# Side-chain swaps in a nanobody against a blue copper protein

The starting design was a 119-residue nanobody (VHH) that the modelling could not place reliably on its target, a blue (type 1) copper domain-containing protein from Betaproteobacteria. All structures and binding effects described here were computed, not measured in a laboratory.

Target: MQTKSIARGLRAGLLATALAGGAAVAAEHEVRIVQYAYAPAELTIKAGDTVTWINGEKRVSHSVLFSATGEESERFFPGERWSRTFDQPGRFEYRCGPHPEMKGLVVVEP

Starting nanobody: QVQLAETGGGLVQPGGARTLSCAASESVLSLYIVGWYRQAPGKPRELVAEIFIDGTTKYGDSLKGRFTISRDNAANTVNLQMNNLAPEDTALYYCNAELERGGEFYMYWGQGTQVTVSS

Folding the sequences together gives this model.
């Protein structure tokens, strides 16, 4: 009896397939900081995506402080960056720790 | 232009204490933020402590409870009291200030003072 290799399948190629469609890869997003402002101030992403904040100032350091949790990034200086992956849908309001007038929002969709 | 000058660095035994002072060319009570940062060789610069113009303070996560920042109006300095020092505290310590003037912010740095904790 021939070992019927469905596995041989063929199927191998199959589209197993749907998997090959791993086009659902998490995306990367960028927020620049210039002139004491986050740009864009509001960013909409999908759950699983990563956001990177890049300090575009010439002289001043900044941080990202999430209002609901109090979690704050380390301070990052001109040319430095900080990233966070957002796994849960929701609205994530934040500001700069030392500069509370600098406000932003990450909206995470399912 | 704000000039900042750090003093108080040097060699310290493990478990020891040291106070760093940052003298400023403008009143320390009028600066928006005055703080201390440190950098060890091969590591990124990190916040140690800062004090805001309204008197509130903030500390780096790794330094909780061992370090205290304060302003000395009579000496016109911002001081960093460091206790229970360990080899991992060895670094060049910089004073830093932000000044608000005319609706704009300016940041200034001192030259740094070395603290070395023997291992």
């Amino acid at each position: 009896m021939q070992t019927k290799s469905i596995a041989r399948g063929l199927r191998a190629g199959l589209l197993a397939t749907a998997l090959a469609g791993g086009a659902a890869v998490a995306a990367e997003h960028e927020v620049r900081i210039v002139q004491y402002a986050y740009a864009p101030a509001e960013l909409t992403i999908k759950a699983g995506d990563t956001v990177t904040w890049i300090n575009g100032e010439k002289r001043v350091s900044h941080s990202v402080l999430f209002s609901a949790t109090g979690e704050e990034s380390e301070r990052f200086f001109p040319g430095e960056r900080w990233s966070r992956t957002f796994d849960q849908p929701g609205r994530f309001e934040y500001r700069c720790g030392p500069h509370p007038e600098m406000k932003g929002l990450v909206v995470v969709e399912p | 232009q704000v000039q900042l000058a750090e003093t108080g660095g040097g060699l310290v035994q493990p478990g020891g204490a040291r106070t760093l002072s940052c003298a400023a060319s403008e009143s320390v009570l009028s600066l928006y933020i005055v703080g201390w940062y440190r950098q060890a060789p091969g590591k990124p610069r990190e916040l140690v402590a800062e004090i805001f113009i309204d008197g509130t303070t903030k500390y780096g996560d790794s330094l909780k409870g061992r370090f205290t920042i304060s302003r000395d109006n009579a000496a016109n300095t911002v001081n960093l009291q460091m206790n229970n020092l360990a080899p991992e505290d060895t670094a060049l310590y910089y004073c830093n200030a932000e000044l608000e003037r005319g609706g704009e912010f300016y940041m200034y740095w001192g030259q740094g003072t070395q603290v070395t904790v023997s291992s």

Numbering runs sequentially along each chain and follows no antibody scheme. Each variant was compared with the template, meaning the best design up to that point.

## Ile33→Leu/Glu100→Lys

Without a settled pose, neither Ile33 in CDR1 nor Glu100 in CDR3 had identifiable partners. The modelled interface improved with these swaps, and the variant became the template. Leu33 grazed target Arg75 and Pro98, while Lys100 just reached target Glu101. Replacing an acid with a base near a glutamate plausibly helped, but neither swap was tested alone.

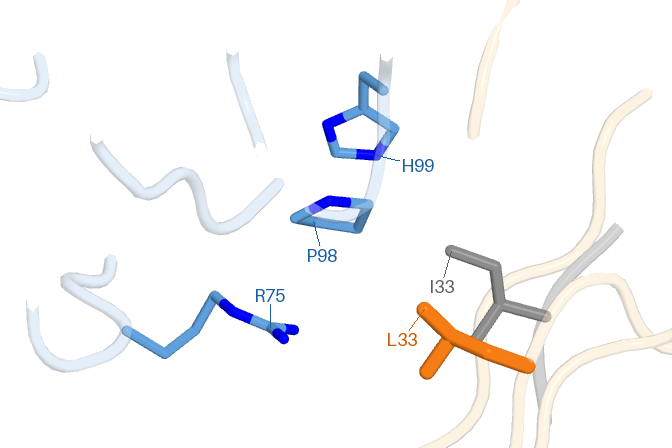
Ile33→Leu beside target Arg75, Pro98 and His99, with the old side chain gray, the new one orange and target residues blue. Dashes in these pictures mark polar contacts in a single prediction; some don't hold up in repeat predictions, and the text doesn't count them.

## Asn96→Leu

CDR3's Asn96 brushed target Phe77. Predicted binding was essentially unchanged, so the template stayed. Leucine found no steady partner, and the pose shifted. Binder Arg45 lost its salt bridge to target Glu80, and binder Met107 its backbone hydrogen bond to target Arg59. Binder Lys58 also moved away from the like-charged target Arg75, perhaps offsetting those losses.

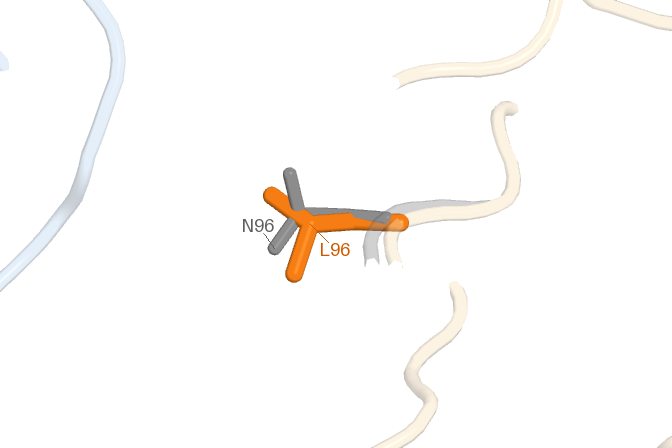
Asn96→Leu, with the old binder laid onto the new pose and no target residue close enough to draw.

## Leu33→Phe

Leu33 lay in light contact with target Arg75 and Pro98. The modelled interaction stayed about as strong, and leucine was retained. The phenyl ring rested against Pro98, but the Met107 backbone bond disappeared, as did the close approach of Lys58 to target Arg75. Gains and losses may have cancelled.

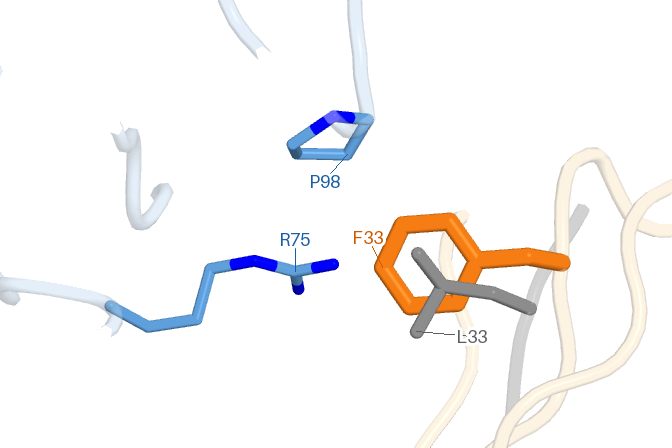
Leu33→Phe with target Arg75 and Pro98.

## Phe52→Ser

Phe52 in CDR2 leaned on target Pro98. With serine, predicted binding was reduced and the swap was dropped. The nanobody no longer docked convincingly. Aromatic rings pair well with proline, and a small polar side chain probably could not replace that surface.

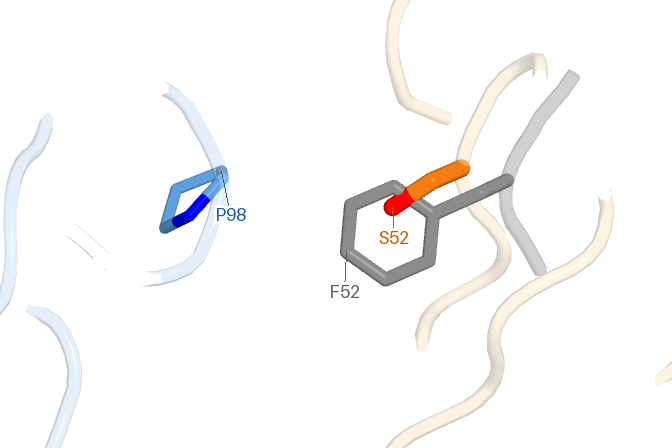
Phe52→Ser with target Pro98.

## Glu98→Leu

The binder's Glu98, in CDR3, hydrogen-bonded to target Ser61 and His99. The modelled interface deteriorated sharply, so glutamate stayed. No dependable pose remained. Leucine's side chain cannot accept hydrogen bonds, which suggests that these polar contacts had anchored the loop.

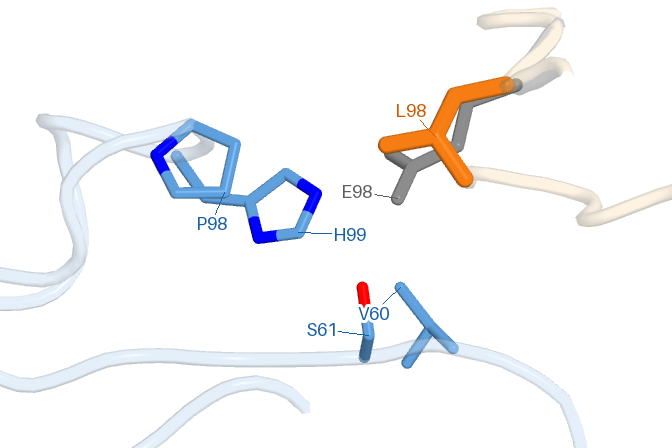
Glu98→Leu laid onto the earlier design's pose, with target Val60, Ser61, Pro98 and His99.

## Tyr106→Arg/Met107→Ser

In CDR3, Tyr106 lay against target Arg59. Met107 made a backbone-to-backbone hydrogen bond with that arginine and nestled against it, Val60 and Phe77. Predicted binding was improved, and both swaps were carried forward.

The pose shifted, leaving Arg106 without a lasting contact and breaking Arg45's salt bridge to target Glu80. Ser107 sat against target Arg59, and both it and binder Trp109 hydrogen-bonded to that residue's backbone. Less bulk may have let the loop reseat, though the two swaps' effects cannot be separated.

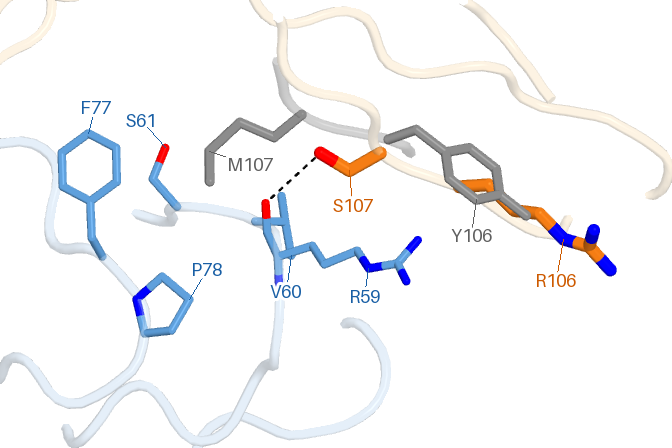
Tyr106→Arg/Met107→Ser with target Arg59, Val60, Ser61, Phe77 and Pro78.

## Ser107→Tyr

Ser107 touched target Arg59 and hydrogen-bonded to its backbone. The modelled interaction got weaker, and serine was kept. Tyrosine pressed against target Arg59 and Val60 without making the hydrogen bond. Its ring may have been too bulky for the loop to sit well.

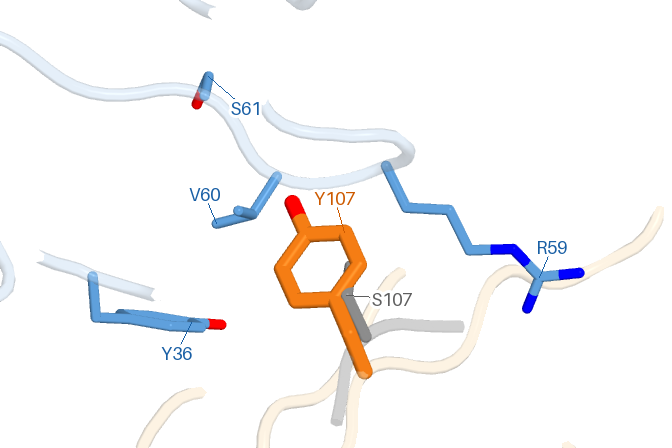
Ser107→Tyr with target Tyr36, Arg59, Val60 and Ser61.

## Asn96→Leu on the Ser107 template

Asn96 now skimmed target Arg59. The modelled interface improved, making this variant the template. Leucine itself only grazed target Arg59 and Val60, but binder Glu98 gained packing against Val60, and Trp109 moved from target Phe77 onto Arg59. Ser107 lost its hydrogen bond. The earlier change in pose had apparently given leucine a useful place beside valine and arginine's aliphatic stem.

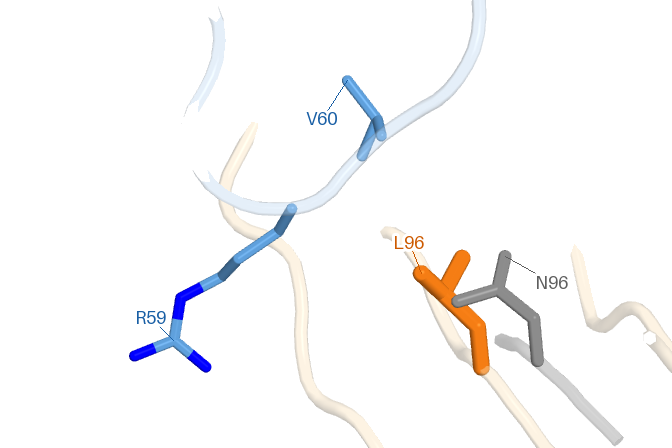
Asn96→Leu with target Arg59 and Val60.

## Phe105→Met

Phe105 in CDR3 rested against target Tyr36 and His99. Predicted binding was greatly reduced, and the template stood. The variant could not be placed with confidence. On this template, a flexible methionine seemingly could not stand in for a flat ring against those aromatic residues.

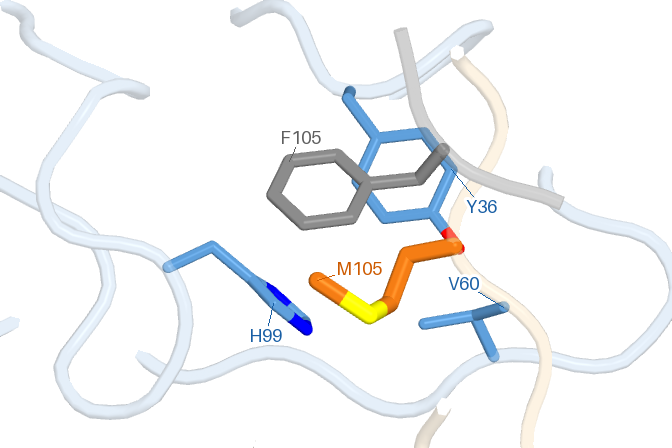
Phe105→Met with target Tyr36, Val60 and His99.

## Leu33→Tyr

Leu33 made glancing contact with target Pro98 and His99. The modelled interaction got much weaker, so the swap was discarded. No reliable pose emerged. Since phenylalanine had been tolerated, the extra hydroxyl may have been hard to accommodate, although the template had also changed in between.

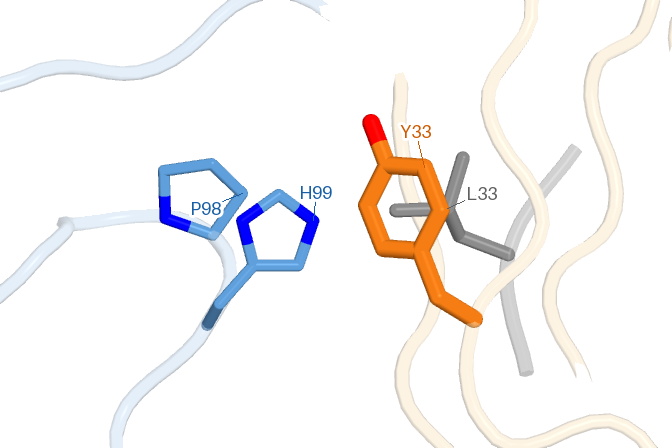
Leu33→Tyr with target Pro98 and His99.

## Leu96→Asn/Leu99→Ile

Leu96 lightly touched target Arg59 and Val60, while the binder's Leu99, also in CDR3, had no steady partner. The modelled interface deteriorated, and both leucines stayed.

Asn96 just reached Arg59, and Ile99 made no lasting contact. The packing of binder Glu98 on Val60 and Trp109 on Arg59 vanished. Trp109 returned to target Phe77, Ser107 regained its hydrogen bond, and Lys58 again approached target Arg75. This largely undid the changes seen with Asn96→Leu, pointing to position 96, though Ile99 may have contributed.

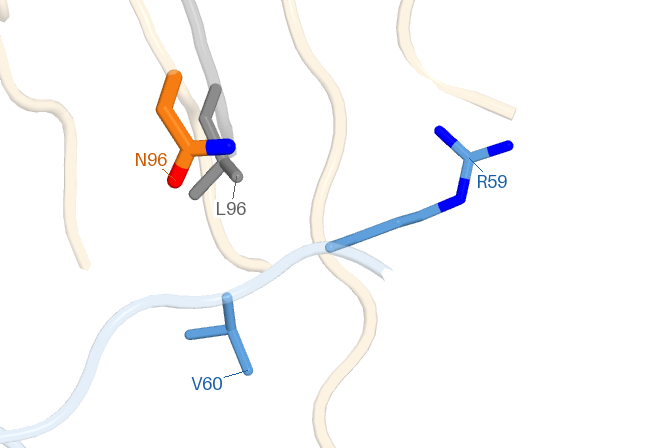
Leu96→Asn with target Arg59 and Val60.

## Ser107→Ala

Ser107 still lay against target Arg59, without its earlier hydrogen bond. Alanine made the modelled interaction stronger and entered the template. It only brushed target Tyr36 and Val60. A hydroxyl lacking a target partner may have been a burden, whereas a methyl group suits a tight, partly nonpolar spot.

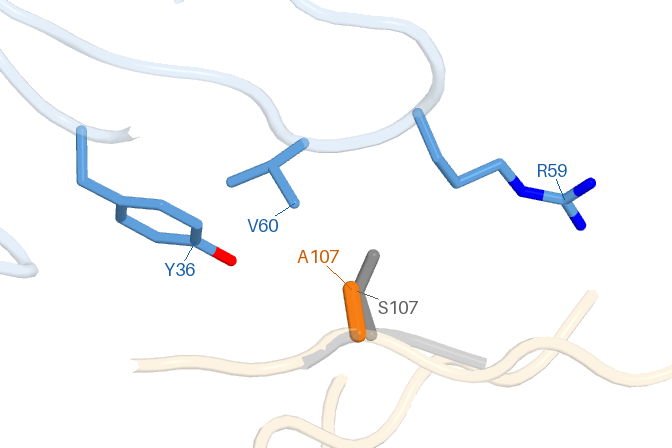
Ser107→Ala with target Tyr36, Arg59 and Val60.

## Phe105→Met on the Ala107 template

Phe105 again sat against target Tyr36 and His99. Predicted binding was about the same, and phenylalanine remained. Methionine kept the Tyr36 contact but lost His99. The contacts do not explain why this swap had been so costly before; possibly the Ala107 template depended less on the ring.

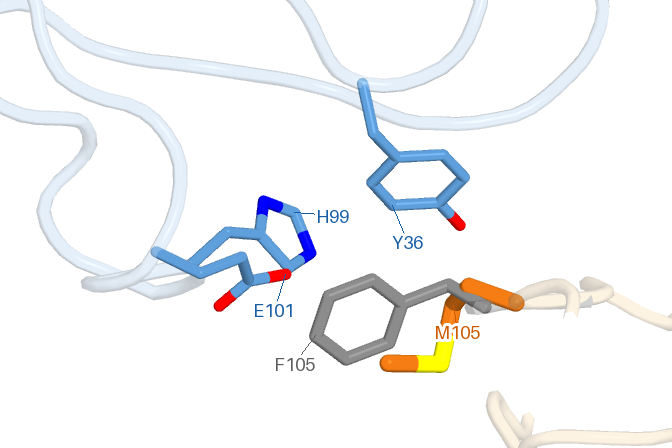
Phe105→Met with target Tyr36, His99 and Glu101.

## Glu50→Tyr

CDR2's Glu50 formed a salt bridge with target Arg75. The modelled interface deteriorated badly, and glutamate was retained. The variant had no well-defined pose, probably because tyrosine removed the arginine's countercharge while adding bulk.

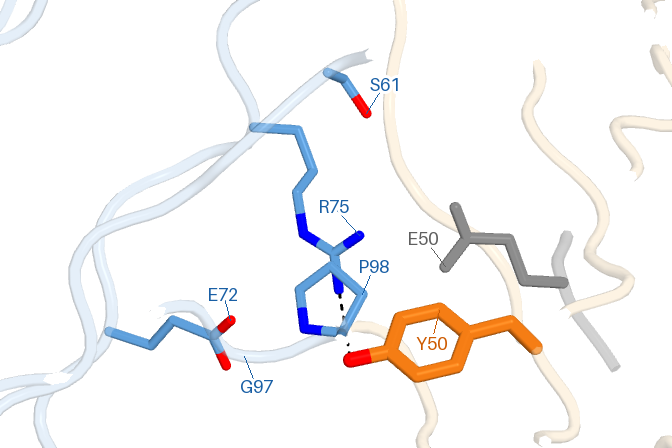
Glu50→Tyr with target Ser61, Glu72, Arg75, Gly97 and Pro98.

## Arg106→Glu

Arg106 had no persistent contact with the target. Reversing its charge left predicted binding essentially unchanged, so the template was kept. Glutamate found no partner either, suggesting that charge mattered little here.

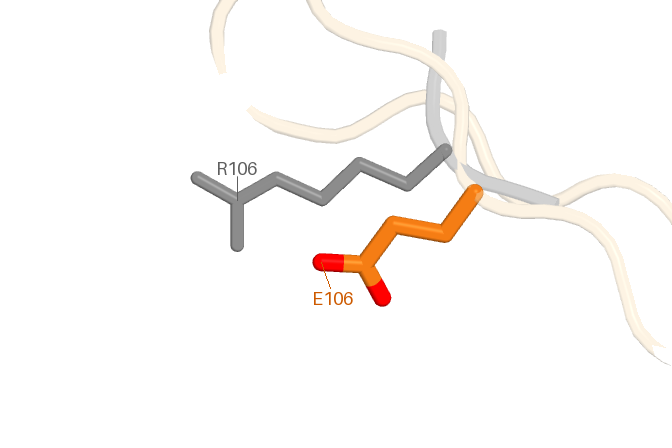
Arg106→Glu, with no target residue near enough to draw.

## Leu96→Tyr

By now, Leu96 sat snugly against target Arg59. Predicted binding was much reduced, and leucine stayed. Tyrosine only skimmed Arg59 and Val60. Binder Tyr37 gained hydrogen bonds to target Ser61 and Arg75, but Glu98 lost its packing on Val60 and Trp109 its packing on Arg59. The larger ring probably disturbed its neighbours more than the new bonds could repay.

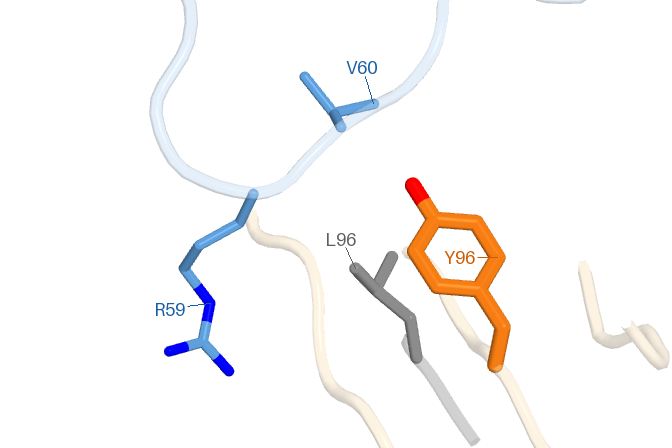
Leu96→Tyr with target Arg59 and Val60.

## The resulting design

The best design overall carried Ile33→Leu/Asn96→Leu/Glu100→Lys/Tyr106→Arg/Met107→Ala. Its predicted binding was greatly improved over the start, and its interface was modelled with confidence.

Final nanobody: QVQLAETGGGLVQPGGARTLSCAASESVLSLYLVGWYRQAPGKPRELVAEIFIDGTTKYGDSLKGRFTISRDNAANTVNLQMNNLAPEDTALYYCLAELKRGGEFRAYWGQGTQVTVSS

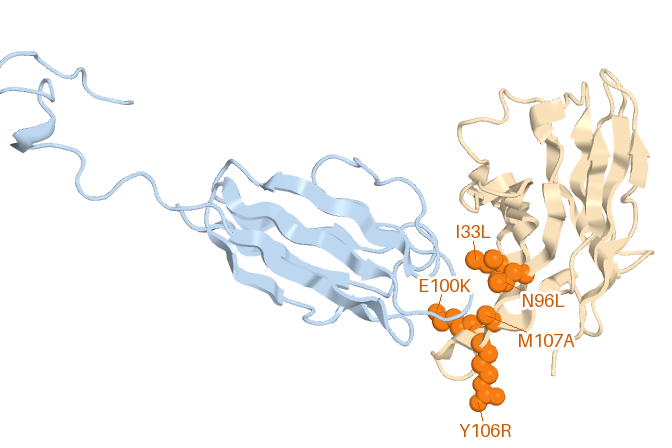
The whole final complex, with the target pale blue, the binder pale orange and side chains that differ from the start as orange spheres.

## What this target wants from a binder

The predictions favored a binder that met a surface made mostly of loops with matched charges and close packing. Binder Glu50 paired with target Arg75, Lys58 with target Glu72, and Lys100 with target Glu101. Binder Glu98 hydrogen-bonded to target Tyr36 and His99 while lying against Val60. Both Glu50 and Glu98 looked worth preserving as acids.

Around target Pro98, the models favored an aromatic at binder position 52 and leucine or phenylalanine at 33, with binder Tyr32 hydrogen-bonding to the proline's backbone. Binder Phe105 covered target Tyr36 and His99 and was a safer choice than methionine. Near target Arg59 and Val60, the preference was for leucine at binder position 96 and a small nonpolar residue at 107, while 106 tolerated either charge.

Framework residues also took part, though none was varied. Binder Tyr37 and Arg45 lay against target Phe77, Leu47 against Arg75, and Trp109 against Arg59, with Arg45 also hydrogen-bonding to the backbone of target Pro78.

The predictions argued against tyrosine at binder positions 33, 50, 96 and 107, serine at 52 and leucine at 98. They also favored retesting swaps as the template changed, since both Asn96→Leu and Phe105→Met fared differently in different backgrounds.